# Antibody replacements against an ArsR family regulator

The target is an ArsR family transcriptional regulator from Hyphomonadaceae.

Target sequence: MNDEIASSAFAALGHPNRIRVLRMLVRAGPDGLTVTSLRERLGVPATTFAHHLKALAEAKLVIQDKRGRELYSTANYPLIRDLASFLMVECCVDSACPPQIMETEKNLS

Starting antibody Fv, numbered sequentially along each chain: VH: EVKLEESGGGLVQPGGSMKLSCAASGFTLSDYFMNWVRQSPEKGLEWVAEIDPDGRPDAIYYAESVKERFTILRDDSKSSVYLQMNSLRAEDTGIYYCSRMEEVDPTLYRFVMDVWGAGTTVTVSS VL: DIQMTQSPTSLSASVGETVTITCRTSENVYDRLTWYQQKQGKSPQVLVYNADNLKDGVPSRFSGSGSGTQYSLKINSLQPEDFGTYYCQHTYSKTITFGGGTKLEIK

Predicted starting complex, target first:
């Protein structure tokens, strides 16, 4: 994970609706949701939804799979985990680190 | 030029069999969903069957009225789609069109039947 | 199967008039609704997809609207080439269904 990859992913999450979409997919599990089901749950116009989904897919936070005439979206769980760990890597290396912060870093890795 | 040409229609007795052919030209058939749609004065347009692009043989769908009697087939090496029709009934009479599904919205993954042939007439009569 | 109910079944109108055709679905098809035009002796042609998107090359006097279970096709300022039969279609489920058609005739 480098700063450029992490920056692109976090920029894609810089909108409340994109966070909502990603969280819906995280909760749905590895089977994912259809594009139709995602749009229905989010409740926004088609063009707005398309822009949000495209941004998440380009940042690779969402993986898309074509199954017949349906498009399924799934959360990229490995990338999401790596982003969380990336923020906490080298926690407190320049100072004394309290036990609570050390436990947080272990739980994210 | 993108083009579809149906053939193989004609007169057949009830209980008989017939195979329709659809020759495709001007595009790569293996990239597209392909459909058969029939038309009669009584029912108008009626979807019959769909076959997915290459590599998905388990995504073949039939209208309930033709299920277990009709089989849709594709041969991408010959740029052709077929409809094998068995146990034909009078209500199967109509004009049979072959149609191509075009993706018109890649973000929402939406399709229309953009290219149709001129049709081939099937008449089931004693 | 999703039921598709078109109305009217037939319609007579003069050149220059505006007409509206409706399509009702038995359940939500989430804008996966397409309008086709079929001129006599010809195969169908796409007019409108995704409920309200005009296919390239279709005149702007055609417009689609609606959502959920109710959709409409409007034709402003009818031209002689607009007479024919119009069909709605959904592609939401694994099966595809057409409406019964609306025959538009010159008065």
């Amino acid at each position: 994970m480098n700063d450029e990859i992490a920056s692109s992913a976090f920029a894609a999450l810089g909108h409340p609706n994109r966070i909502r979409v990603l969280r819906m997919l995280v909760r749905a599990g590895p089977d994912g949701l259809t594009v139709t089901s995602l749009r229905e749950r989010l409740g926004v116009p088609a063009t707005t939804f398309a822009h949000h989904l495209k941004a998440l897919a380009e940042a690779k936070l969402v993986i898309q799979d074509k199954r017949g005439r349906e498009l399924y979206s799934t959360a990229n769980y490995p990338l999401i985990r790596d982003l969380a760990s990336f923020l906490m890597v080298e926690c407190c290396v320049d100072s004394a680190c309290p036990p609570q912060i050390m436990e947080t870093e272990k739980n994210l890795s | 030029e993108v083009k579809l040409e149906e053939s193989g229609g004609g007169l057949v007795q009830p209980g008989g069999s017939m195979k329709l052919s659809c020759a495709a030209s001007g595009f790569t058939l293996s990239d597209y969903f392909m459909n058969w749609v029939r038309q009669s004065p009584e029912k108008g347009l009626e979807w019959v069957a769909e076959i997915d692009p290459d590599g998905r043989p388990d995504a073949i769908y039939y209208a309930e009225s033709v299920k277990e009697r009709f089989t849709i087939l594709r041969d991408d090496s010959k740029s052709s789609v077929y409809l094998q029709m068995n146990s034909l009934r009078a209500e199967d009479t109509g004009i049979y069109y072959c149609s191509r599904m075009e993706e018109v919205d890649p973000t929402l993954y939406r399709f229309v039947m953009d290219v149709w042939g001129a049709g081939t007439t099937v008449t089931v009569s004693s | 199967d999703i039921q598709m109910t078109q109305s009217p079944t037939s319609l007579s109108a003069s050149v220059g008039e505006t007409v509206t055709i409706t399509c009702r679905t038995s359940e939500n098809v989430y804008d996966r609704l397409t309008w086709y035009q079929q001129k006599q002796g010809k195969s169908p042609q796409v007019l409108v997809y995704n409920a309200d998107n005009l296919k390239d090359g279709v005149p702007s006097r055609f417009s689609g609207s609606g959502s959920g279970t109710q959709y409409s096709l409007k034709i402003n300022s009818l031209q002689p080439e607009d007479f024919g039969t119009y069909y709605c279609q959904h592609t939401y489920s694994k099966t595809i269904t057409f409406g019964g058609g609306t025959k538009l005739e010159i008065k």

All structures here, and all verdicts on whether binding rises, falls or holds, are computed rather than measured.

## The heavy-chain loops and their neighbours

Step 1. Heavy T107 in CDR-H3 rests on target A50, and the backbone of light K94 in CDR-L3 hydrogen-bonds to target R69. Do heavy T107I and light K94D help or harm binding?

Prediction: They help, and the variant becomes the parent sequence. Heavy I107 reaches target K54 as well as A50, light D94 keeps the backbone bond, and heavy F111 loses contact with target R69. Isoleucine may cover the helical surface better, though aspartate could also suit the positive charge of R69.

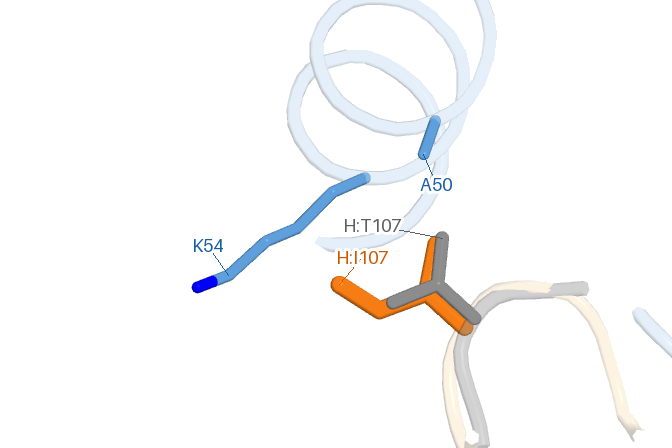
Heavy T107I beside target A50 and K54, with the old side chain gray, the new one orange and target residues blue. Here and below, any dashes link polar atoms that lie close in one sampled model; only those that persist from model to model count as bonds in the text.

Step 2. Heavy F33 in CDR-H1 lies against target G68 and R69, while heavy D52 in CDR-H2 grazes G68. Would heavy F33S with heavy D52Y hurt the grip?

Prediction: Yes, binding should weaken, so the parent sequence stays. The complex cannot be modelled reliably. Losing the ring that covers the target loop is a plausible cause.

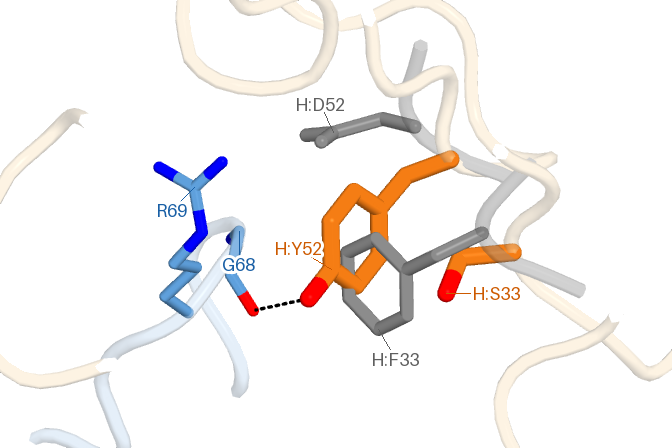
Heavy D52Y and F33S near target G68 and R69.

Step 3. Light Y30 in CDR-L1 contacts target T36 and E40, hydrogen-bonding to the latter. Does light Y30F, with heavy F33P at the G68–R69 contact, gain or lose affinity?

Prediction: It loses a great deal and is dropped. No trustworthy pose emerges. Phenylalanine lacks the bonding hydroxyl, while proline removes an aromatic ring and may distort CDR-H1.

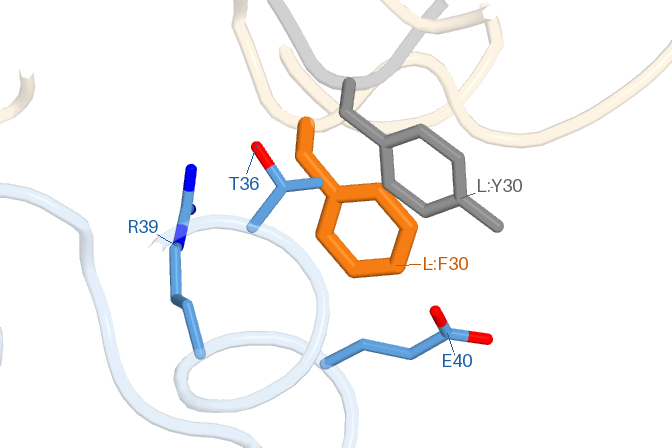
Light Y30F near target T36, R39 and E40.

Step 4. Heavy Y109 lies against target K66, R69, E70 and L71 and hydrogen-bonds to the G68 backbone. Light I96 also touches R69. Could heavy Y109R and light I96V cost some grip?

Prediction: Yes, the modelled grip loosens, and neither is kept. The pose is uncertain. Arginine would bring positive charge beside target K66 and R69, and valine offers less packing surface.

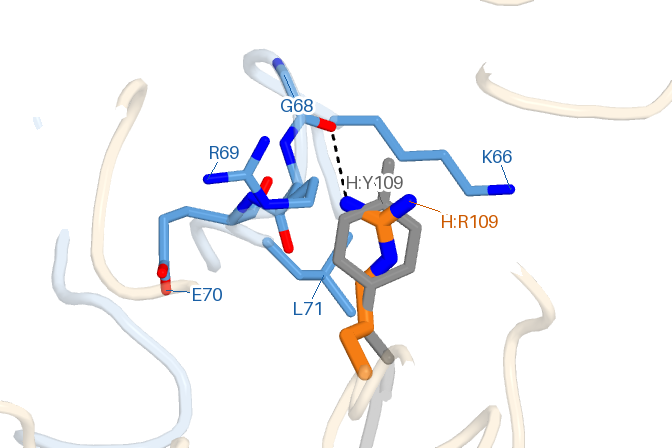
Heavy Y109R among target K66, G68, R69, E70 and L71.

Step 5. Heavy D52 and Y109 both adjoin target G68. Do heavy D52P and Y109W compromise recognition?

Prediction: Yes, severely, and the parent sequence stands. There is no dependable structure to inspect. Tryptophan may be too bulky for the tyrosine's site, or proline may bend CDR-H2 unfavorably.

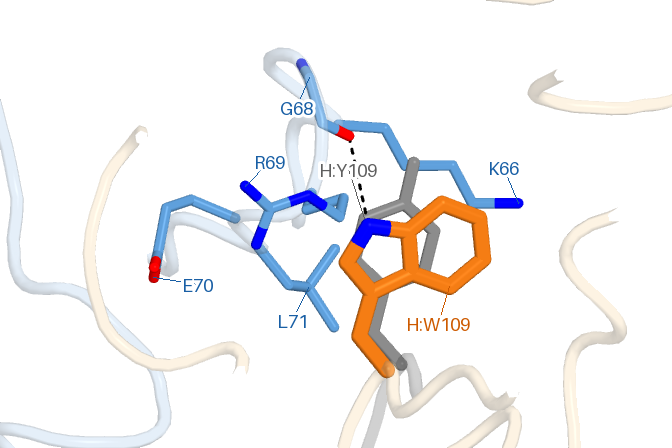
Heavy Y109W among target K66, G68, R69, E70 and L71.

## The periphery and the surroundings of target R69

Step 6. Neither heavy D54 in CDR-H2 nor heavy V104 in CDR-H3 touches the target consistently. Tell me plainly: do heavy D54N and V104T help or harm?

Prediction: They help, and both enter the parent sequence. Neither new residue makes a steady contact, so the effect is presumably indirect. Heavy E103 gains a salt bridge with target K66, heavy F111 returns to R69, and light Y92 meets T36. Heavy R110 leaves the like-charged target R39, while light R32 loses its bonds to T36 and E70.

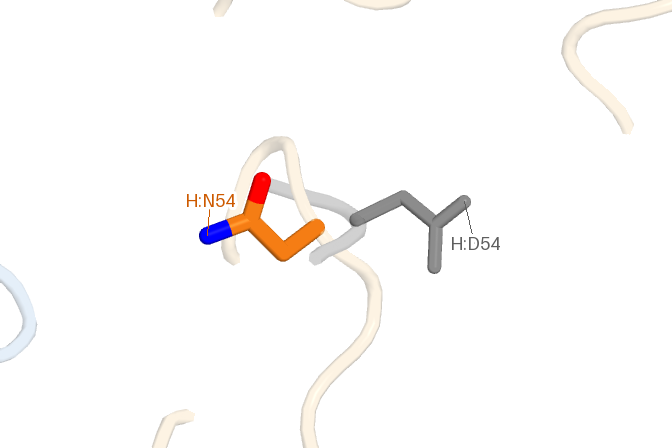
Heavy D54N, with no target residue close enough to draw.

Step 7. In CDR-L3, the light T91 backbone bonds to target R69, and light Y92 rests on T36. Would light T91F and Y92F hurt binding?

Prediction: Yes, it should weaken, and both are discarded. Those contacts survive and the light Y30 backbone gains a bond to target R39, but light I96 loses R69 and heavy R110 approaches R39 again. A ring at light 91 may crowd the packing around R69.

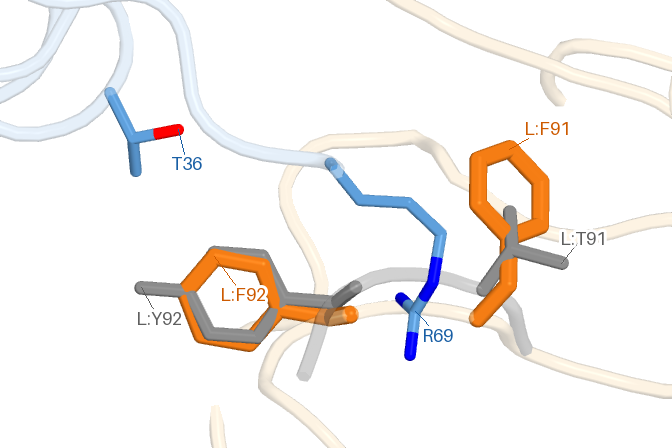
Light Y92F and T91F near target T36 and R69.

Step 8. Heavy D52 skims target G68, and heavy F111 presses on R69. Is affinity gained or lost with heavy D52S and F111L?

Prediction: Much is lost, so the parent sequence remains. Both new residues keep similar contacts. The backbone bond to target R69 from light T91 gives way to one from light D94, and light R32 bonds to T36 again. This hardly explains so large a loss, though arginine may prefer an aromatic face to leucine.

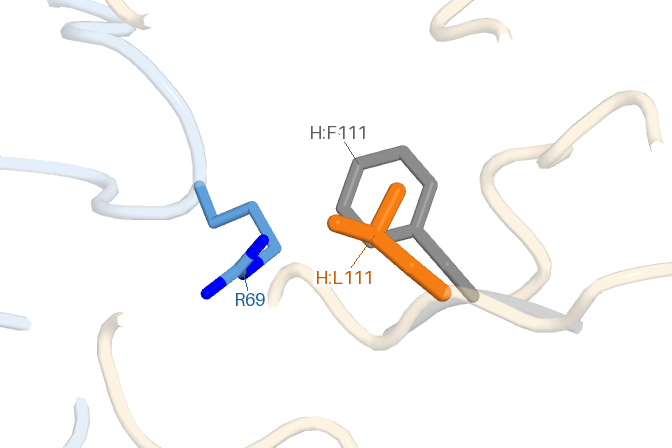
Heavy F111L beside target R69.

Step 9. Heavy Y109 bonds to the target G68 backbone, and the light S93 backbone bonds to R69. Could heavy Y109F and light S93T loosen the grip?

Prediction: Yes, sharply, and neither is retained. The model finds no convincing pose. The tyrosine hydroxyl may be important, or branched threonine may strain CDR-L3.

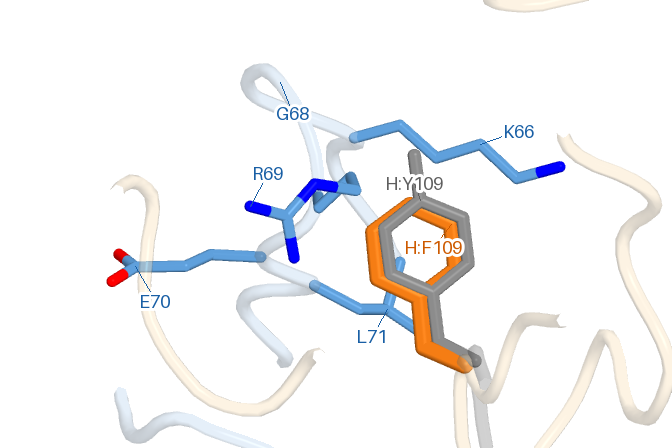
Heavy Y109F among target K66, G68, R69, E70 and L71.

Step 10. Heavy E50 in CDR-H2 packs against target R69 and forms a salt bridge with it, while heavy F33 covers G68 and R69. Is recognition compromised by heavy F33S and E50W?

Prediction: Yes, badly, and the pair is dropped. The binder cannot be placed with confidence. Target R69 would lose both a charge partner and an aromatic neighbour, which tryptophan apparently cannot make up for.

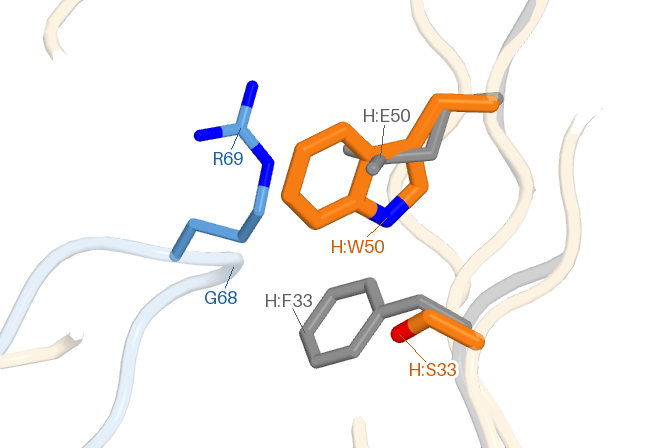
Heavy F33S and E50W near target G68 and R69, with the variant laid onto the earlier pose.

Step 11. Heavy D52 only brushes target G68, and light S93 bonds to R69 through its backbone. Do heavy D52Q and light S93G help or harm?

Prediction: They help, giving a new parent sequence. Heavy Q52 packs against target G68 and hydrogen-bonds to its backbone, while the light G93 backbone bonds to both R69 and E70. Glutamine's reach and glycine's flexibility could each improve the fit.

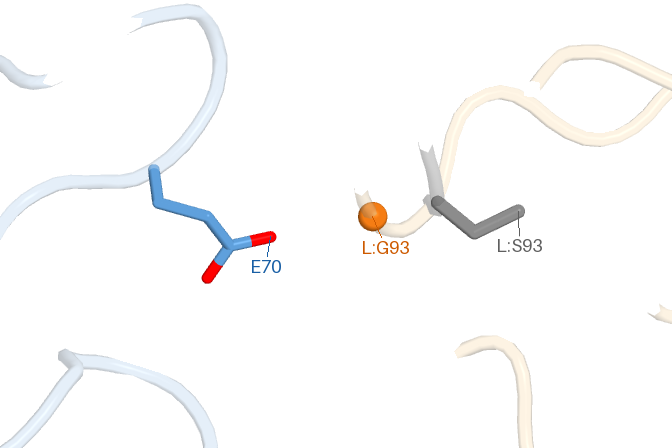
Light S93G beside target E70.

## The target's T36–E40 helix and neighbouring loop

Step 12. Heavy R110 has no steady target contact, and light Y92 rests on target T36. Would heavy R110Y with light Y92L hurt the grip?

Prediction: No, binding should hold about steady, and the parent sequence is unchanged. Light L92 keeps the T36 contact. Heavy Y110 and the light Y30 backbone bond to target R39. Light R32 bonds to T36 but also nears R39, where repulsion may offset the gains.

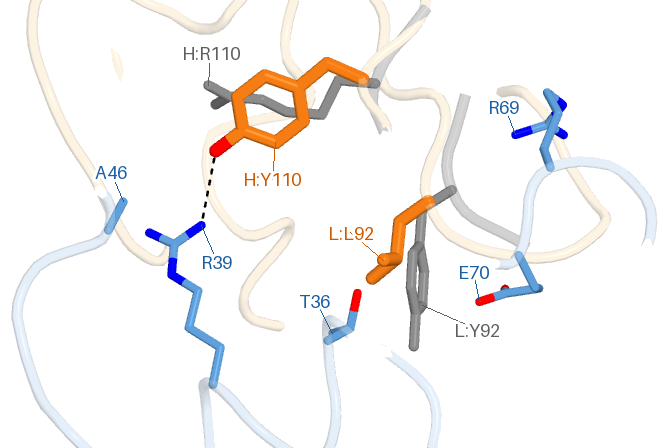
Light Y92L and heavy R110Y near target T36, R39, A46, R69 and E70.

Step 13. Heavy E50 pairs with target R69, and heavy Y109 spans the K66–L71 stretch. Do heavy E50Q and Y109K gain or lose affinity?

Prediction: They lose heavily and are set aside. The pose shifts, leaving heavy Q50 without a steady contact and heavy K109 against the like-charged target R20. Heavy I107 and L108 lose contacts at target F49, A50 and K54. Removing both the acid and the ring probably unseats the R69 loop.

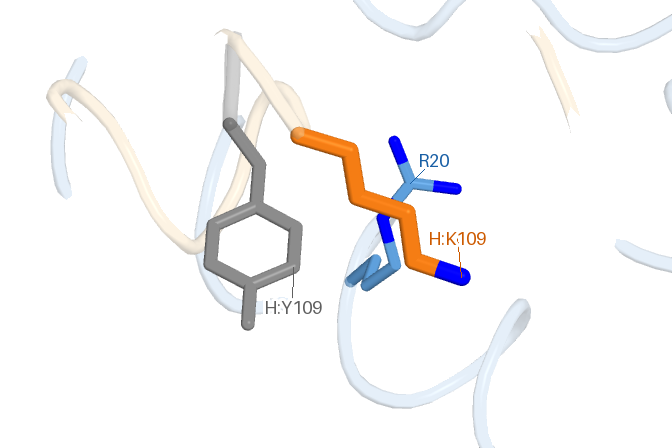
Heavy Y109K near target R20, with the old binder laid onto the new pose.

Step 14. Heavy P106 grazes target L71, and light R32 grazes T36. Could heavy P106A and light R32Y cost any grip?

Prediction: No, the modelled grip stays much as before, and the pair is not adopted. Heavy A106 remains peripheral, light Y32 packs against target T36, and the light Y30 backbone bonds to R39. The added packing may be modest, or offset by losing proline's rigidity.

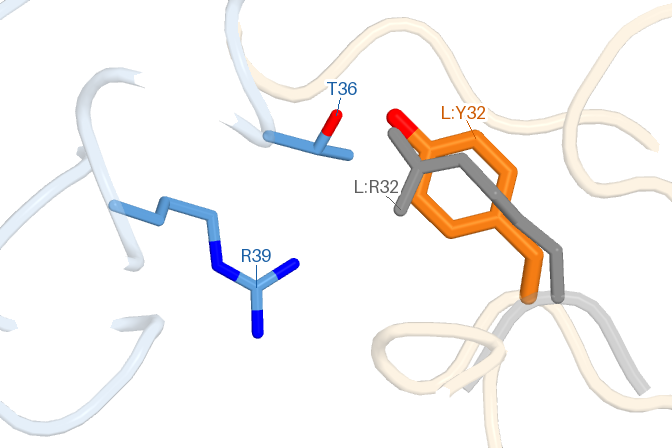
Light R32Y near target T36 and R39.

Step 15. Heavy Q52 hydrogen-bonds to target G68, and light Y30 to E40. Do heavy Q52Y and light Y30H compromise recognition?

Prediction: No, it is essentially unaffected, and the parent sequence stays. Heavy Y52 still covers target G68 and light H30 still covers T36, but both hydrogen bonds disappear. Those bonds seem dispensable here, which points more toward the heavy F33 replacements in steps 2 and 3.

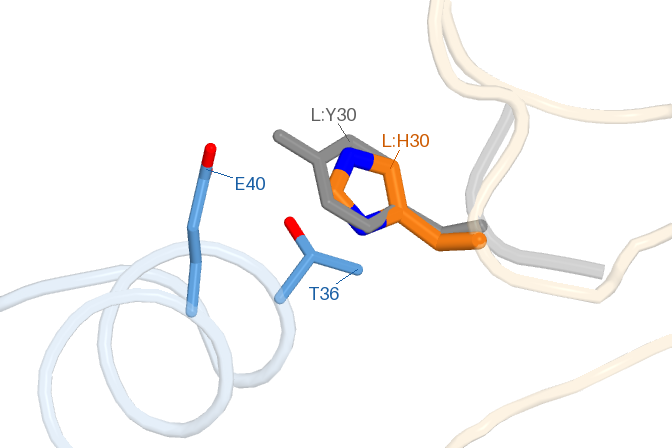
Light Y30H near target T36 and E40.

Step 16. Heavy E50 packs and pairs with target R69, while the light G93 backbone bonds to R69 and E70. Plainly, do heavy E50D and light G93S help or harm?

Prediction: They harm, and neither is kept. The shorter heavy D50 retains the salt bridge but not the packing, and light S93 loses the bond to target E70. Light D94 takes over from T91 in bonding to R69. Either replacement could loosen the fit.

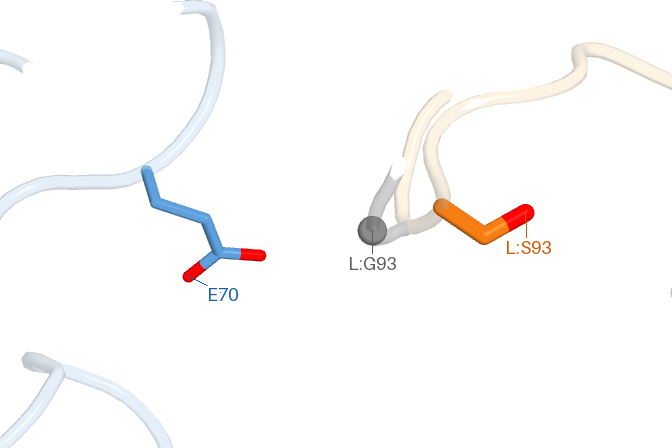
Light G93S beside target E70.

Step 17. Light R32 skims target T36, and light Y92 lies against it. Would light R32Y with Y92L hurt binding?

Prediction: No, it should improve, and both are kept. Light Y32 packs against target T36, while light L92 only brushes T36 and R69. Heavy M101 meets R69 and the light Y30 backbone bonds to R39, although heavy R110 nears R39 again. Each replacement appeared earlier in a neutral pair, so they may cooperate, with leucine making room for the new ring.

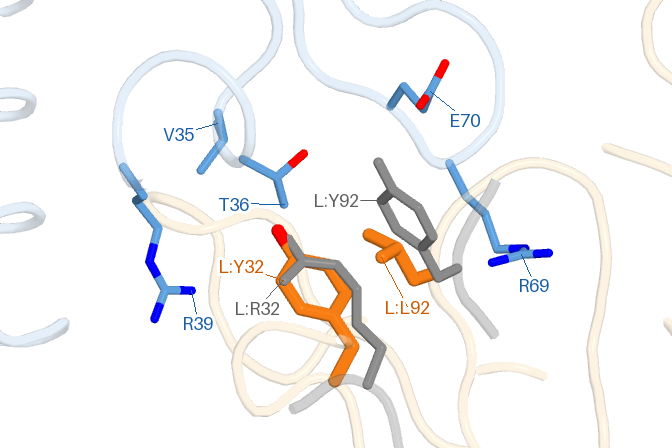
Light Y92L and R32Y near target V35, T36, R39, R69 and E70.

## The whole interface

The best design comes from step 17. It carries heavy D52Q, D54N, V104T and T107I, and light R32Y, Y92L, S93G and K94D. It is predicted to bind far better than the start, with a confidently modelled interface.

Final sequence: VH: EVKLEESGGGLVQPGGSMKLSCAASGFTLSDYFMNWVRQSPEKGLEWVAEIQPNGRPDAIYYAESVKERFTILRDDSKSSVYLQMNSLRAEDTGIYYCSRMEETDPILYRFVMDVWGAGTTVTVSS VL: DIQMTQSPTSLSASVGETVTITCRTSENVYDYLTWYQQKQGKSPQVLVYNADNLKDGVPSRFSGSGSGTQYSLKINSLQPEDFGTYYCQHTLGDTITFGGGTKLEIK

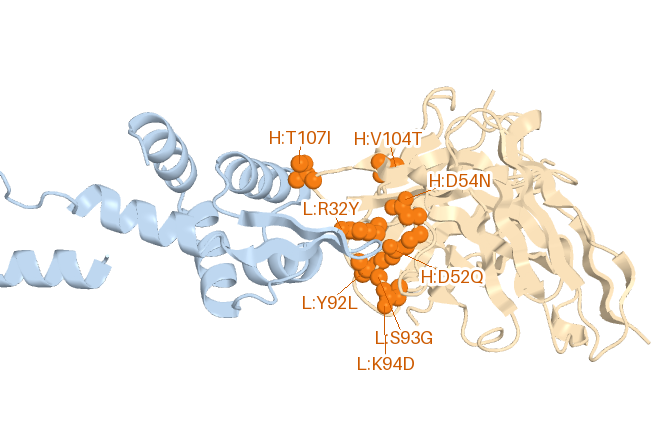
The final complex, with the target pale blue, the binder pale orange and side chains that differ from the start shown as orange spheres.

Replacements always came in pairs, so preferences at single positions are inferences. The predictions favor enclosing target R69, with glutamate at heavy 50, aromatic rings at heavy 33 and 111, and tyrosine at heavy 109. CDR-L3 completes the enclosure with isoleucine at light 96 and backbone bonds from threonine at 91 and glycine at 93. Glutamine or tyrosine at heavy 52 can cover target G68.

Farther out, the models favor hydrophobic heavy I107 and L108 against the helical patch of target A46, F49, A50 and K54. Acidic heavy E103 and light D31 pair with target K66 and R39. Target T36 suits rings at light 30 and 32, with leucine alongside at light 92.

The predictions argue against replacing heavy F33, E50, Y109 or F111, even conservatively where that was tried, and against a bulky ring at light 91. Every variant containing such a change is predicted to bind less well.